Side-chain replacements in a minibinder against an ancillary SecYEG translocon subunit

The binder covered a largely helical surface of the ancillary SecYEG translocon subunit from Aquisalimonas, running from a greasy stretch near the N-terminus across a patch of tyrosine and methionine to a cluster of arginines. All structures and outcomes described here were computed by modelling the complex and evaluating its interface, and none was measured.

Target sequence: MSDEEQVEKLREWWQEHGRAVIAGIIIAVGGVIGWQQWGAYQDRQAEAASATYMQFVEARDTGADADTVVRRGQRVLDDFGSSTYAAMAGMQLATYQAQQDAADDAVDTLQWVIDNAADKPFRDLARLRLAQIHYGHDRLDDALAVLEDAEDGPYEGRYEELRGDIHAARGDREEARTAYRNALDADAVSGMRRTLIELKLNEMGGEASA

Starting binder, 74 residues: SSSSGLSEEELKKVFTVMANVFSIIKEIRDDGDEDDEEDKEKVRELIALITFLALAVANGDEDEVELALRMLSN

A model of the two together, with the target as the first chain:
């Protein structure tokens, strides 16, 4: 079997299974490292931000009841609010709360991340998620208000796409077209997302700028 | 549907970042300074970010993957 044939088979296998393999490896190695750290945790590290965050993740992964998951997530925010762990927990807690049909709680949690996370990337994504929740509940003016505070960053294309969606839902065709064109001009828009945004722009009666 | 949320290019980026992170963790452990609080906190934060990334990849959440990759690249 030639070297080129072996490489092609590996590439095909990777395309089919790569996401699962990477996730499995990350979880397995993280689990082993976390197990090795458990002994040090028992030595009065219970309030450590990392351990508290991992207890929240464990509750989610093992399917603990909703009150336990929310309580553990909130504990990270309450006790370690300046940490990266709190920012991560806030994003994941808000997603969980939205999945539990607790949209008002998810809004509060995302606002907390916007107001308190030290790292700008977390604040930027929290703004996107907050606007998405408002949009999904037909609170279109609230969704636009959240996006008005958006700053330059990696999610500008996502903000503009969502702004387009909001304007389309309001019947504001020209504003929707402008937002979708801005989304297509953003650096991070490629592949399937670009195609979908182009279709949305065409539905509004526009054409993508080249 | 989260099975095809990430492109091959994104998955390669994830793998590359993960390999670099594990190499950093291995270097810290091989130096044998387990009582250095700065090194211990760095390992703890890297493990937590890896966990966050793994969950984002499993869910196919491209936005959270981008966030995690930015944090791990710092």
């Amino acid at each position: 079997m030639s070297d080129e044939e072996q490489v092609e088979k590996l590439r095909e296998w990777w395309q089919e299974h790569g996401r699962a393999v990477i996730a499995g490896i990350i979880i397995a190695v993280g689990g082993v490292i976390g197990w090795q750290q458990w002994g040090a945790y028992q030595d009065r590290q219970a309030e450590a931000a990392s351990a508290t965050y991992m207890q929240f993740v464990e509750a989610r992964d093992t399917g603990a009841d909703a009150d336990t998951v929310v309580r553990r997530g909130q504990r990270v925010l309450d006790d370690f609010g300046s940490s990266t762990y709190a920012a991560m927990a806030g994003m994941q807690l808000a997603t969980y709360q939205a999945q539990q049909d607790a949209a008002d709680d998810a809004v509060d949690t995302l606002q907390w991340v916007i107001d308190n996370a030290a790292d700008k990337p977390f604040r930027d994504l929290a703004r996107l998620r907050l606007a998405q929740i408002h949009y999904g509940h037909d609170r279109l003016d609230d969704a636009l208000a959240v996006l008005e505070d958006a700053e330059d960053g990696p999610y500008e294309g996502r903000y503009e796409e969502l702004r387009g969606d909001i304007h389309a839902a309001r019947g504001d065709r020209e504003e929707a077209r402008t937002a979708y064109r801005n989304a297509l001009d953003a650096d991070a828009v490629s592949g399937m997302r670009r195609t979908l945004i182009e279709l949305k722009l065409n539905e509004m009666g526009g054409e993508a700028s080249a | 549907s989260s099975s095809s949320g990430l492109s091959e290019e994104e998955l390669k980026k994830v793998f590359t970042v993960m390999a670099n992170v594990f190499s950093i963790i291995k270097e810290i452990r091989d130096d044998g300074d387990e009582d250095d609080e700065e090194d211990k906190e760095k390992v703890r934060e890297l493990i937590a970010l890896i966990t966050f990334l793994a969950l984002a990849v499993a869910n196919g959440d491209e936005d959270e993957v981008e966030l995690a990759l930015r944090m791990l690249s710092n």

At the start, binder helix 1 lay against target I22, I26 and V29. Helix 2 shared that stretch and extended over target Y53, Y85 and M88, while helix 3 met target F122, L125 and the arginines. Each mutant was compared with the parent sequence, meaning the best design up to that point.

(1) V14->G was predicted to destabilize the complex. In binder helix 1, V14 had only grazed target I22 and I26, yet with glycine the binder could not be placed reliably. Glycine removes the side chain and favors helices poorly, so the cost may have lain in the binder's own fold.

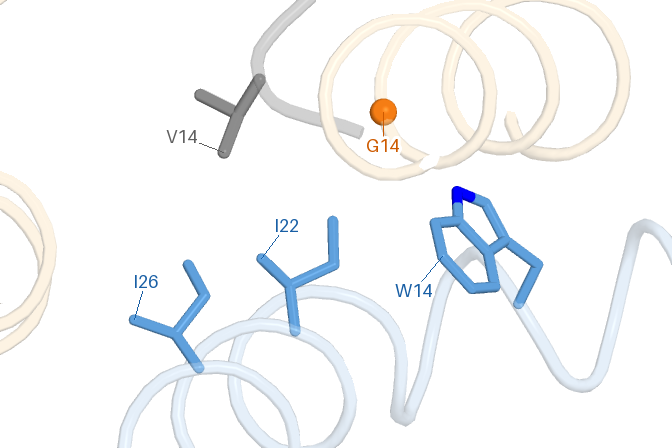
V14->G, laid onto the earlier pose, near target W14, I22 and I26, with the old side chain in gray, the new one in orange and target residues in blue. In every panel, a dashed line is a polar contact in that particular model; the text counts only contacts that most of the models share.

(2) R70->K left the modelled interaction about as strong as before. The arginine in helix 3 had rested on target P154, and the lysine rested on P121 instead. Elsewhere, binder E37 gained a salt bridge with target R44. Either long, basic side chain seemed able to lie against a proline here, and the replacement was not kept.

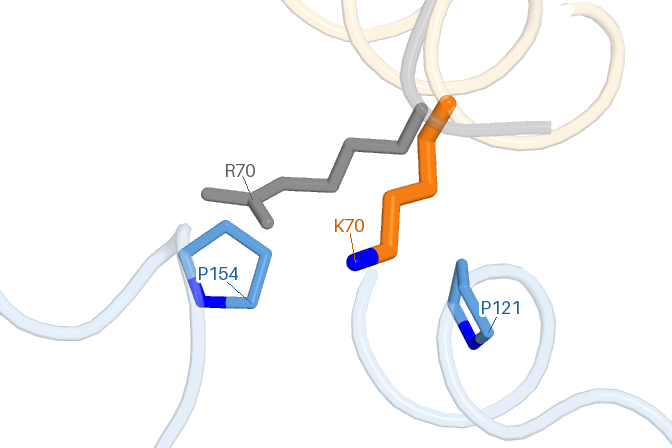
R70->K with target P121 and P154.

(3) F15->K/E64->R was predicted to be probably harmful. Position 15, in helix 1, had no consistent target contact with either side chain. In helix 3, E64 had brushed target M91, T95, L125 and R129, whereas the arginine sat close to the like charge of target R60. The binder shifted, and its R44 gained contact with target E47. Repulsion was a plausible cause, but losing the phenylalanine could also have disturbed the binder's fold, and the two effects were not separated.

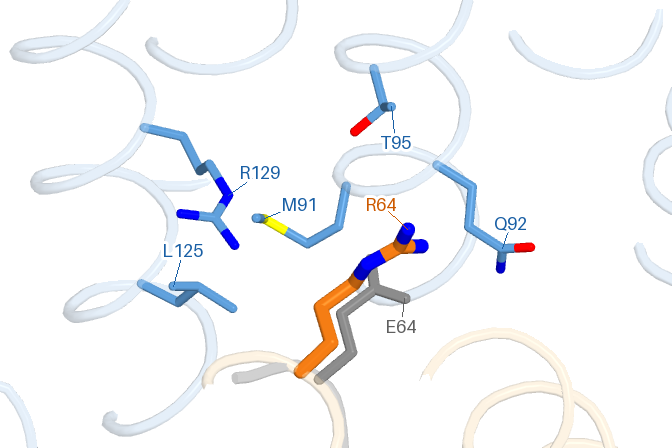
E64->R with target M91, Q92, T95, L125 and R129.

(4) With E62->D, the modelled interaction got weaker. Binder E62, in helix 3, had formed a salt bridge with target R193, and the mutant gave no dependable binding arrangement. Aspartate keeps the charge but is one methylene shorter and less suited to a helix, which suggested that reach or local shape mattered as well as charge.

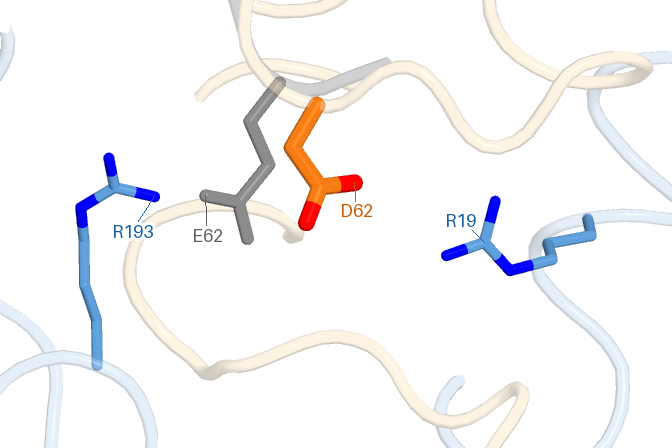
E62->D with target R19 and R193.

(5) L55->N was predicted to stabilize the complex. The leucine in helix 2 had made only glancing contact with target V57, D61 and Q92, while the asparagine hydrogen-bonded to target R60. Binder V57 also gained contact with target I22. A small amide may have suited this fairly polar edge better than a loosely seated leucine. This mutant became the parent sequence.

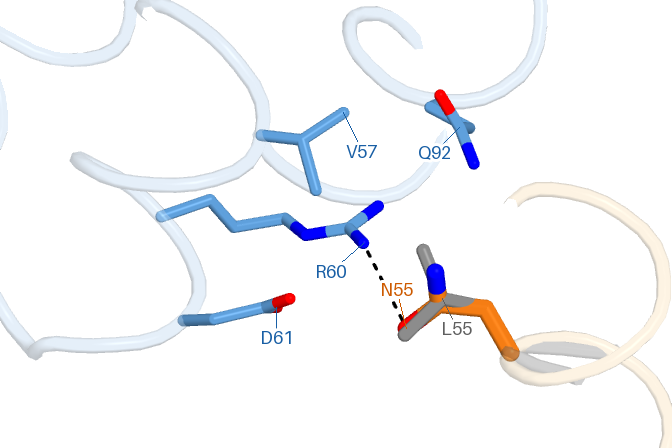
L55->N with target V57, R60, D61 and Q92.

(6) S4->R was predicted to be harmless, though it brought no benefit. Neither side chain, in the binder's N-terminal loop, held a lasting contact with the target. The binder moved and its N55 lost the hydrogen bond to target R60 without evident cost, so that bond may not have been the whole reason for the preceding gain. S4 was retained.

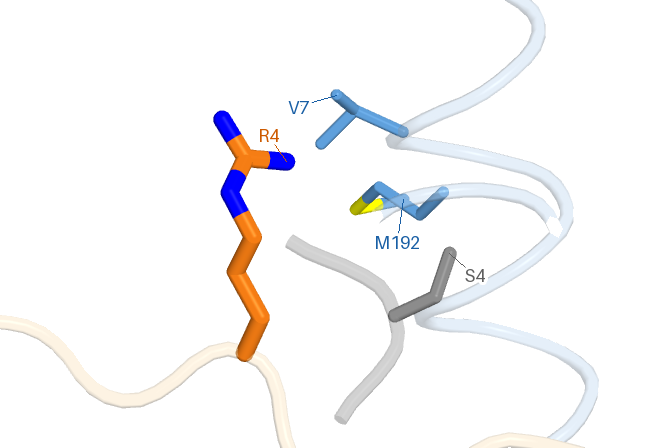
S4->R, with the old binder laid onto the new pose, near target V7 and M192.

(7) V43->W made the modelled interaction much weaker. The valine in helix 2 had sat against target Q37, but the tryptophan found no stable partner on the target. The binder was displaced, losing the salt bridge from its E8 to target R11, the contact of its L11 with target W14, and the hydrogen bond from its N55 to target R60. Such scattered losses suggested that the large ring did not fit and upset the seating of the whole binder.

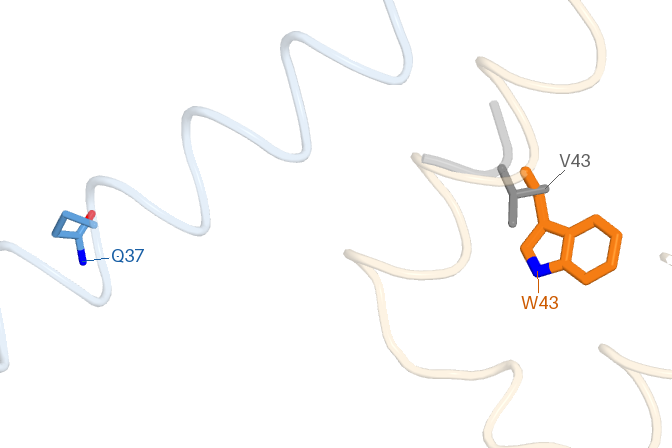
V43->W with target Q37.

(8) E45->M was predicted to be helpful. In the parent sequence, this helix 2 glutamate lay against target Y85 and shared a backbone hydrogen bond with it. Methionine preserved both interactions and added packing against target T84, while binder E41 also settled against Y85. A flexible, nonpolar side chain probably covered this patch without the cost of partly burying a charge. M45 joined N55 in the parent sequence.

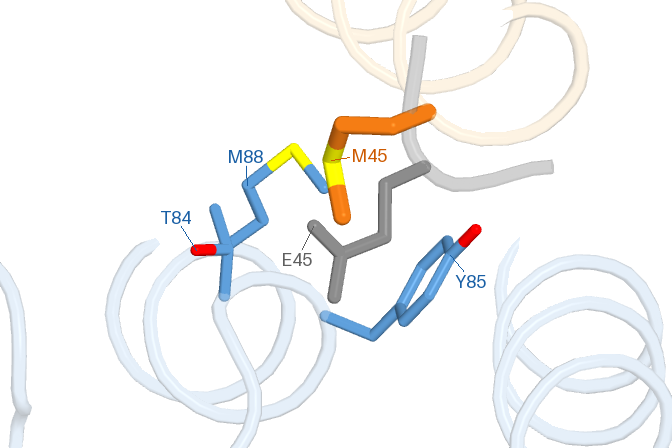
E45->M with target T84, Y85 and M88.

(9) For K40->R, the predicted effect was neutral. The lysine in helix 2 had scarcely reached target A40, whereas the arginine formed a salt bridge with target D43. Binder D63 also drew against target R158. An exposed ion pair competes with water, which may explain why the new bridge yielded no clear gain. The parent sequence was unchanged.

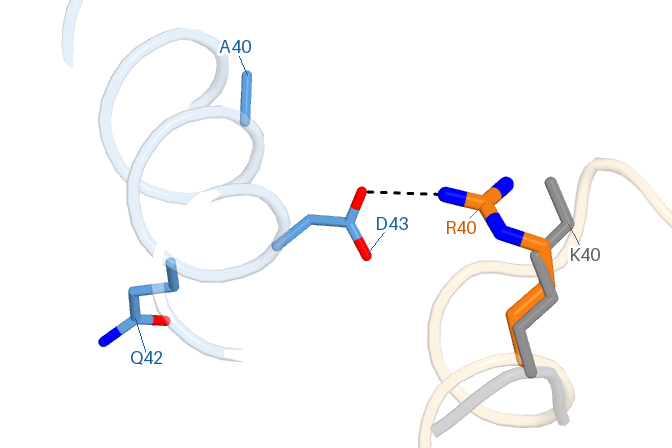
K40->R with target A40, Q42 and D43.

(10) E37->F neither strengthened nor weakened the modelled interaction appreciably. The glutamate in helix 2 had skimmed target A46, and the phenylalanine lay on target Q42 and D43. Binder K40 and R44 both gained salt bridges with D43, perhaps because a neighboring negative charge was gone, but binder E41 lost its packing against target Y85. These changes may have offset one another, and the mutant was set aside.

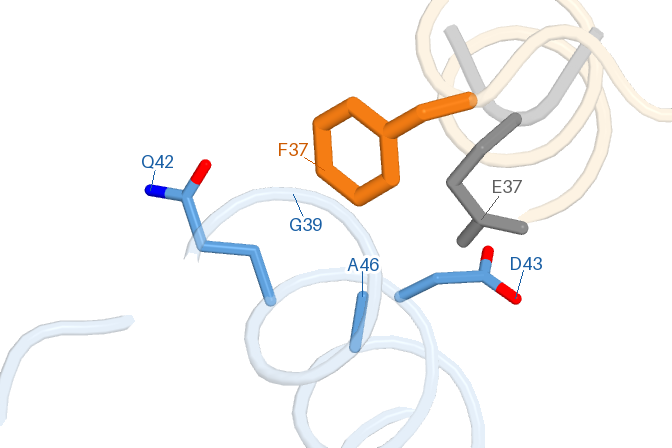
E37->F with target G39, Q42, D43 and A46.

(11) The pair E37->P/K40->R was predicted to stabilize the complex. Where the glutamate and lysine had only lightly met target A46 and A40, respectively, the proline sat against target D43 and the arginine formed a salt bridge with it. Binder R44 also bridged to D43, and binder D63 closed against target R158. Proline removes an acid near D43 and can suit the first turn of a helix, so it may have steadied this end of helix 2. K40->R alone had been neutral and proline was never tested alone, so the gain could be assigned only to the pair. Both replacements entered the parent sequence.

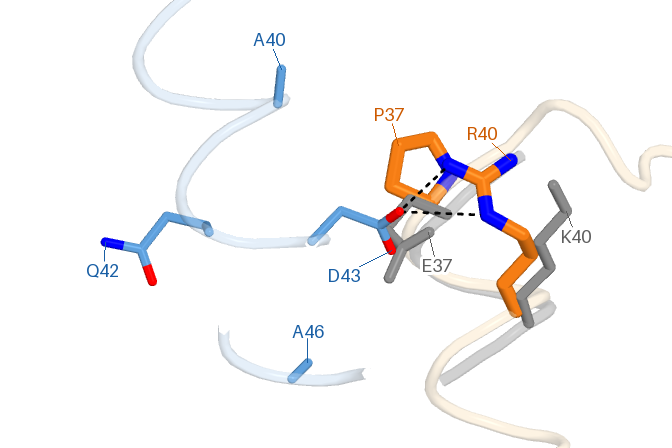
E37->P/K40->R with target A40, Q42, D43 and A46.

(12) T51->M/E64->T had essentially no predicted effect on stability. In helix 2, T51 had been at the fringe of target M54 and V57, and methionine made firmer contact with M54. Position 64 stayed marginal, with threonine just reaching target L125 and R129. Binder F52 gained contact with target F122, and binder L67 gained a backbone hydrogen bond with target Y155. However, binder R44 and D63 lost their packing against target A46 and R129, respectively. The contacts appeared to have been traded, and neither replacement was kept.

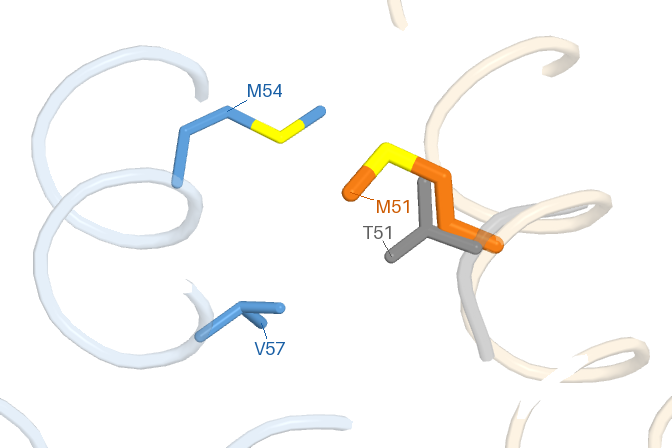
T51->M with target M54 and V57.

(13) The modelled interaction was about the same after N59->M. The asparagine in helix 2 had no regular target contact, and methionine only just reached target T95 and Q99. Binder M71 picked up a contact with target P121. The longer side chain apparently found little nonpolar surface to bury, and N59 stayed.

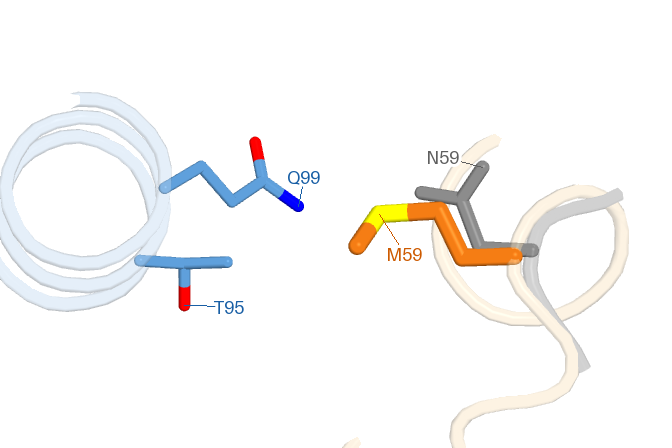
N59->M, with the old binder laid onto the new pose, near target T95 and Q99.

(14) T51->M on its own was predicted to be neutral. Methionine replaced the threonine's faint contacts with packing against target V29 and M54, and binder L67 again gained a backbone hydrogen bond with target Y155. The contacts did not explain why this brought no advantage. The parent sequence kept T51.

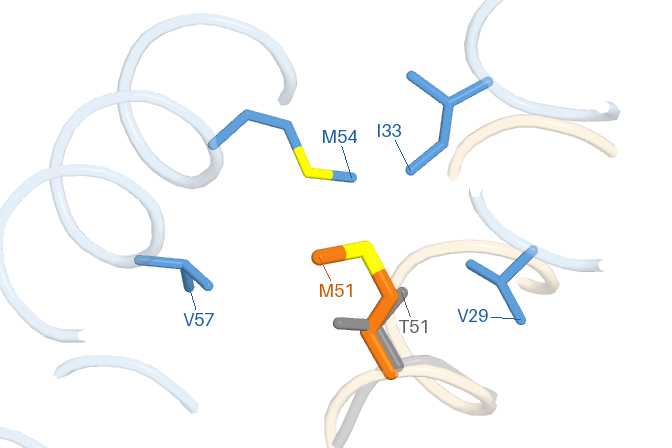
T51->M, with the old binder laid onto the new pose, near target V29, I33, M54 and V57.

(15) T51->M/E66->N was predicted to leave the stability of the complex much as it was. M51 again lay against target M54, while position 66, in helix 3, remained at the margin of target Y155 as either acid or amide. Binder M71 gained contact with target P121, and binder R44 lost contact with target A46. Both positions seemed tolerant of these replacements, which were not carried forward.

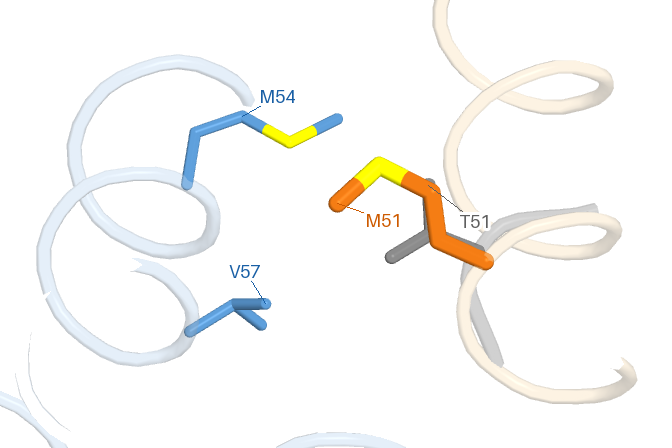
T51->M with target M54 and V57.

The best design overall was mutant 11, which carried E37->P/K40->R/E45->M/L55->N. Its modelled interaction was far stronger than that of the starting binder, and its interface was predicted with confidence.

Final sequence: SSSSGLSEEELKKVFTVMANVFSIIKEIRDDGDEDDPEDREKVRMLIALITFLANAVANGDEDEVELALRMLSN

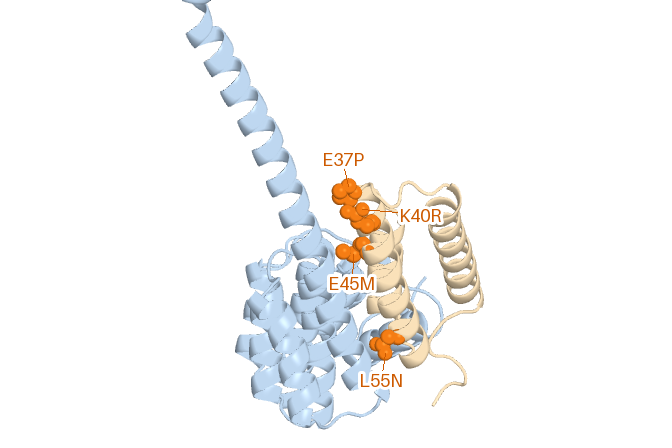
The whole final complex, with the target in pale blue, the binder in pale orange and the side chains that differ from the start as orange spheres.

The predictions favored a binder with a nonpolar center and complementary charges on either side. In the center, binder M45, A48, L49 and F52 covered target Y53, T84, Y85, M88 and Q92, with methionine preferred to glutamate at position 45 and binder E41 hydrogen-bonding to Y85. Binder L67, R70 and M71 supplied long side chains for the surface around target P121, F122, L125 and P154. On one side, binder D61 and D63 paired with target R129, and D63 also with R158. On the other, binder R40 and R44 paired with target D43, with proline favored at position 37 alongside R40. Asparagine was preferred to leucine at binder position 55, although its bond to target R60 was not among the firm contacts of the final model.

The predictions argued against glycine at binder position 14, tryptophan at 43, aspartate in place of glutamate at 62 and, less certainly, lysine at 15 combined with arginine at 64. Added contacts at the edges, such as methionine at 51 or 59 or arginine alone at 40, were not enough to improve predicted binding.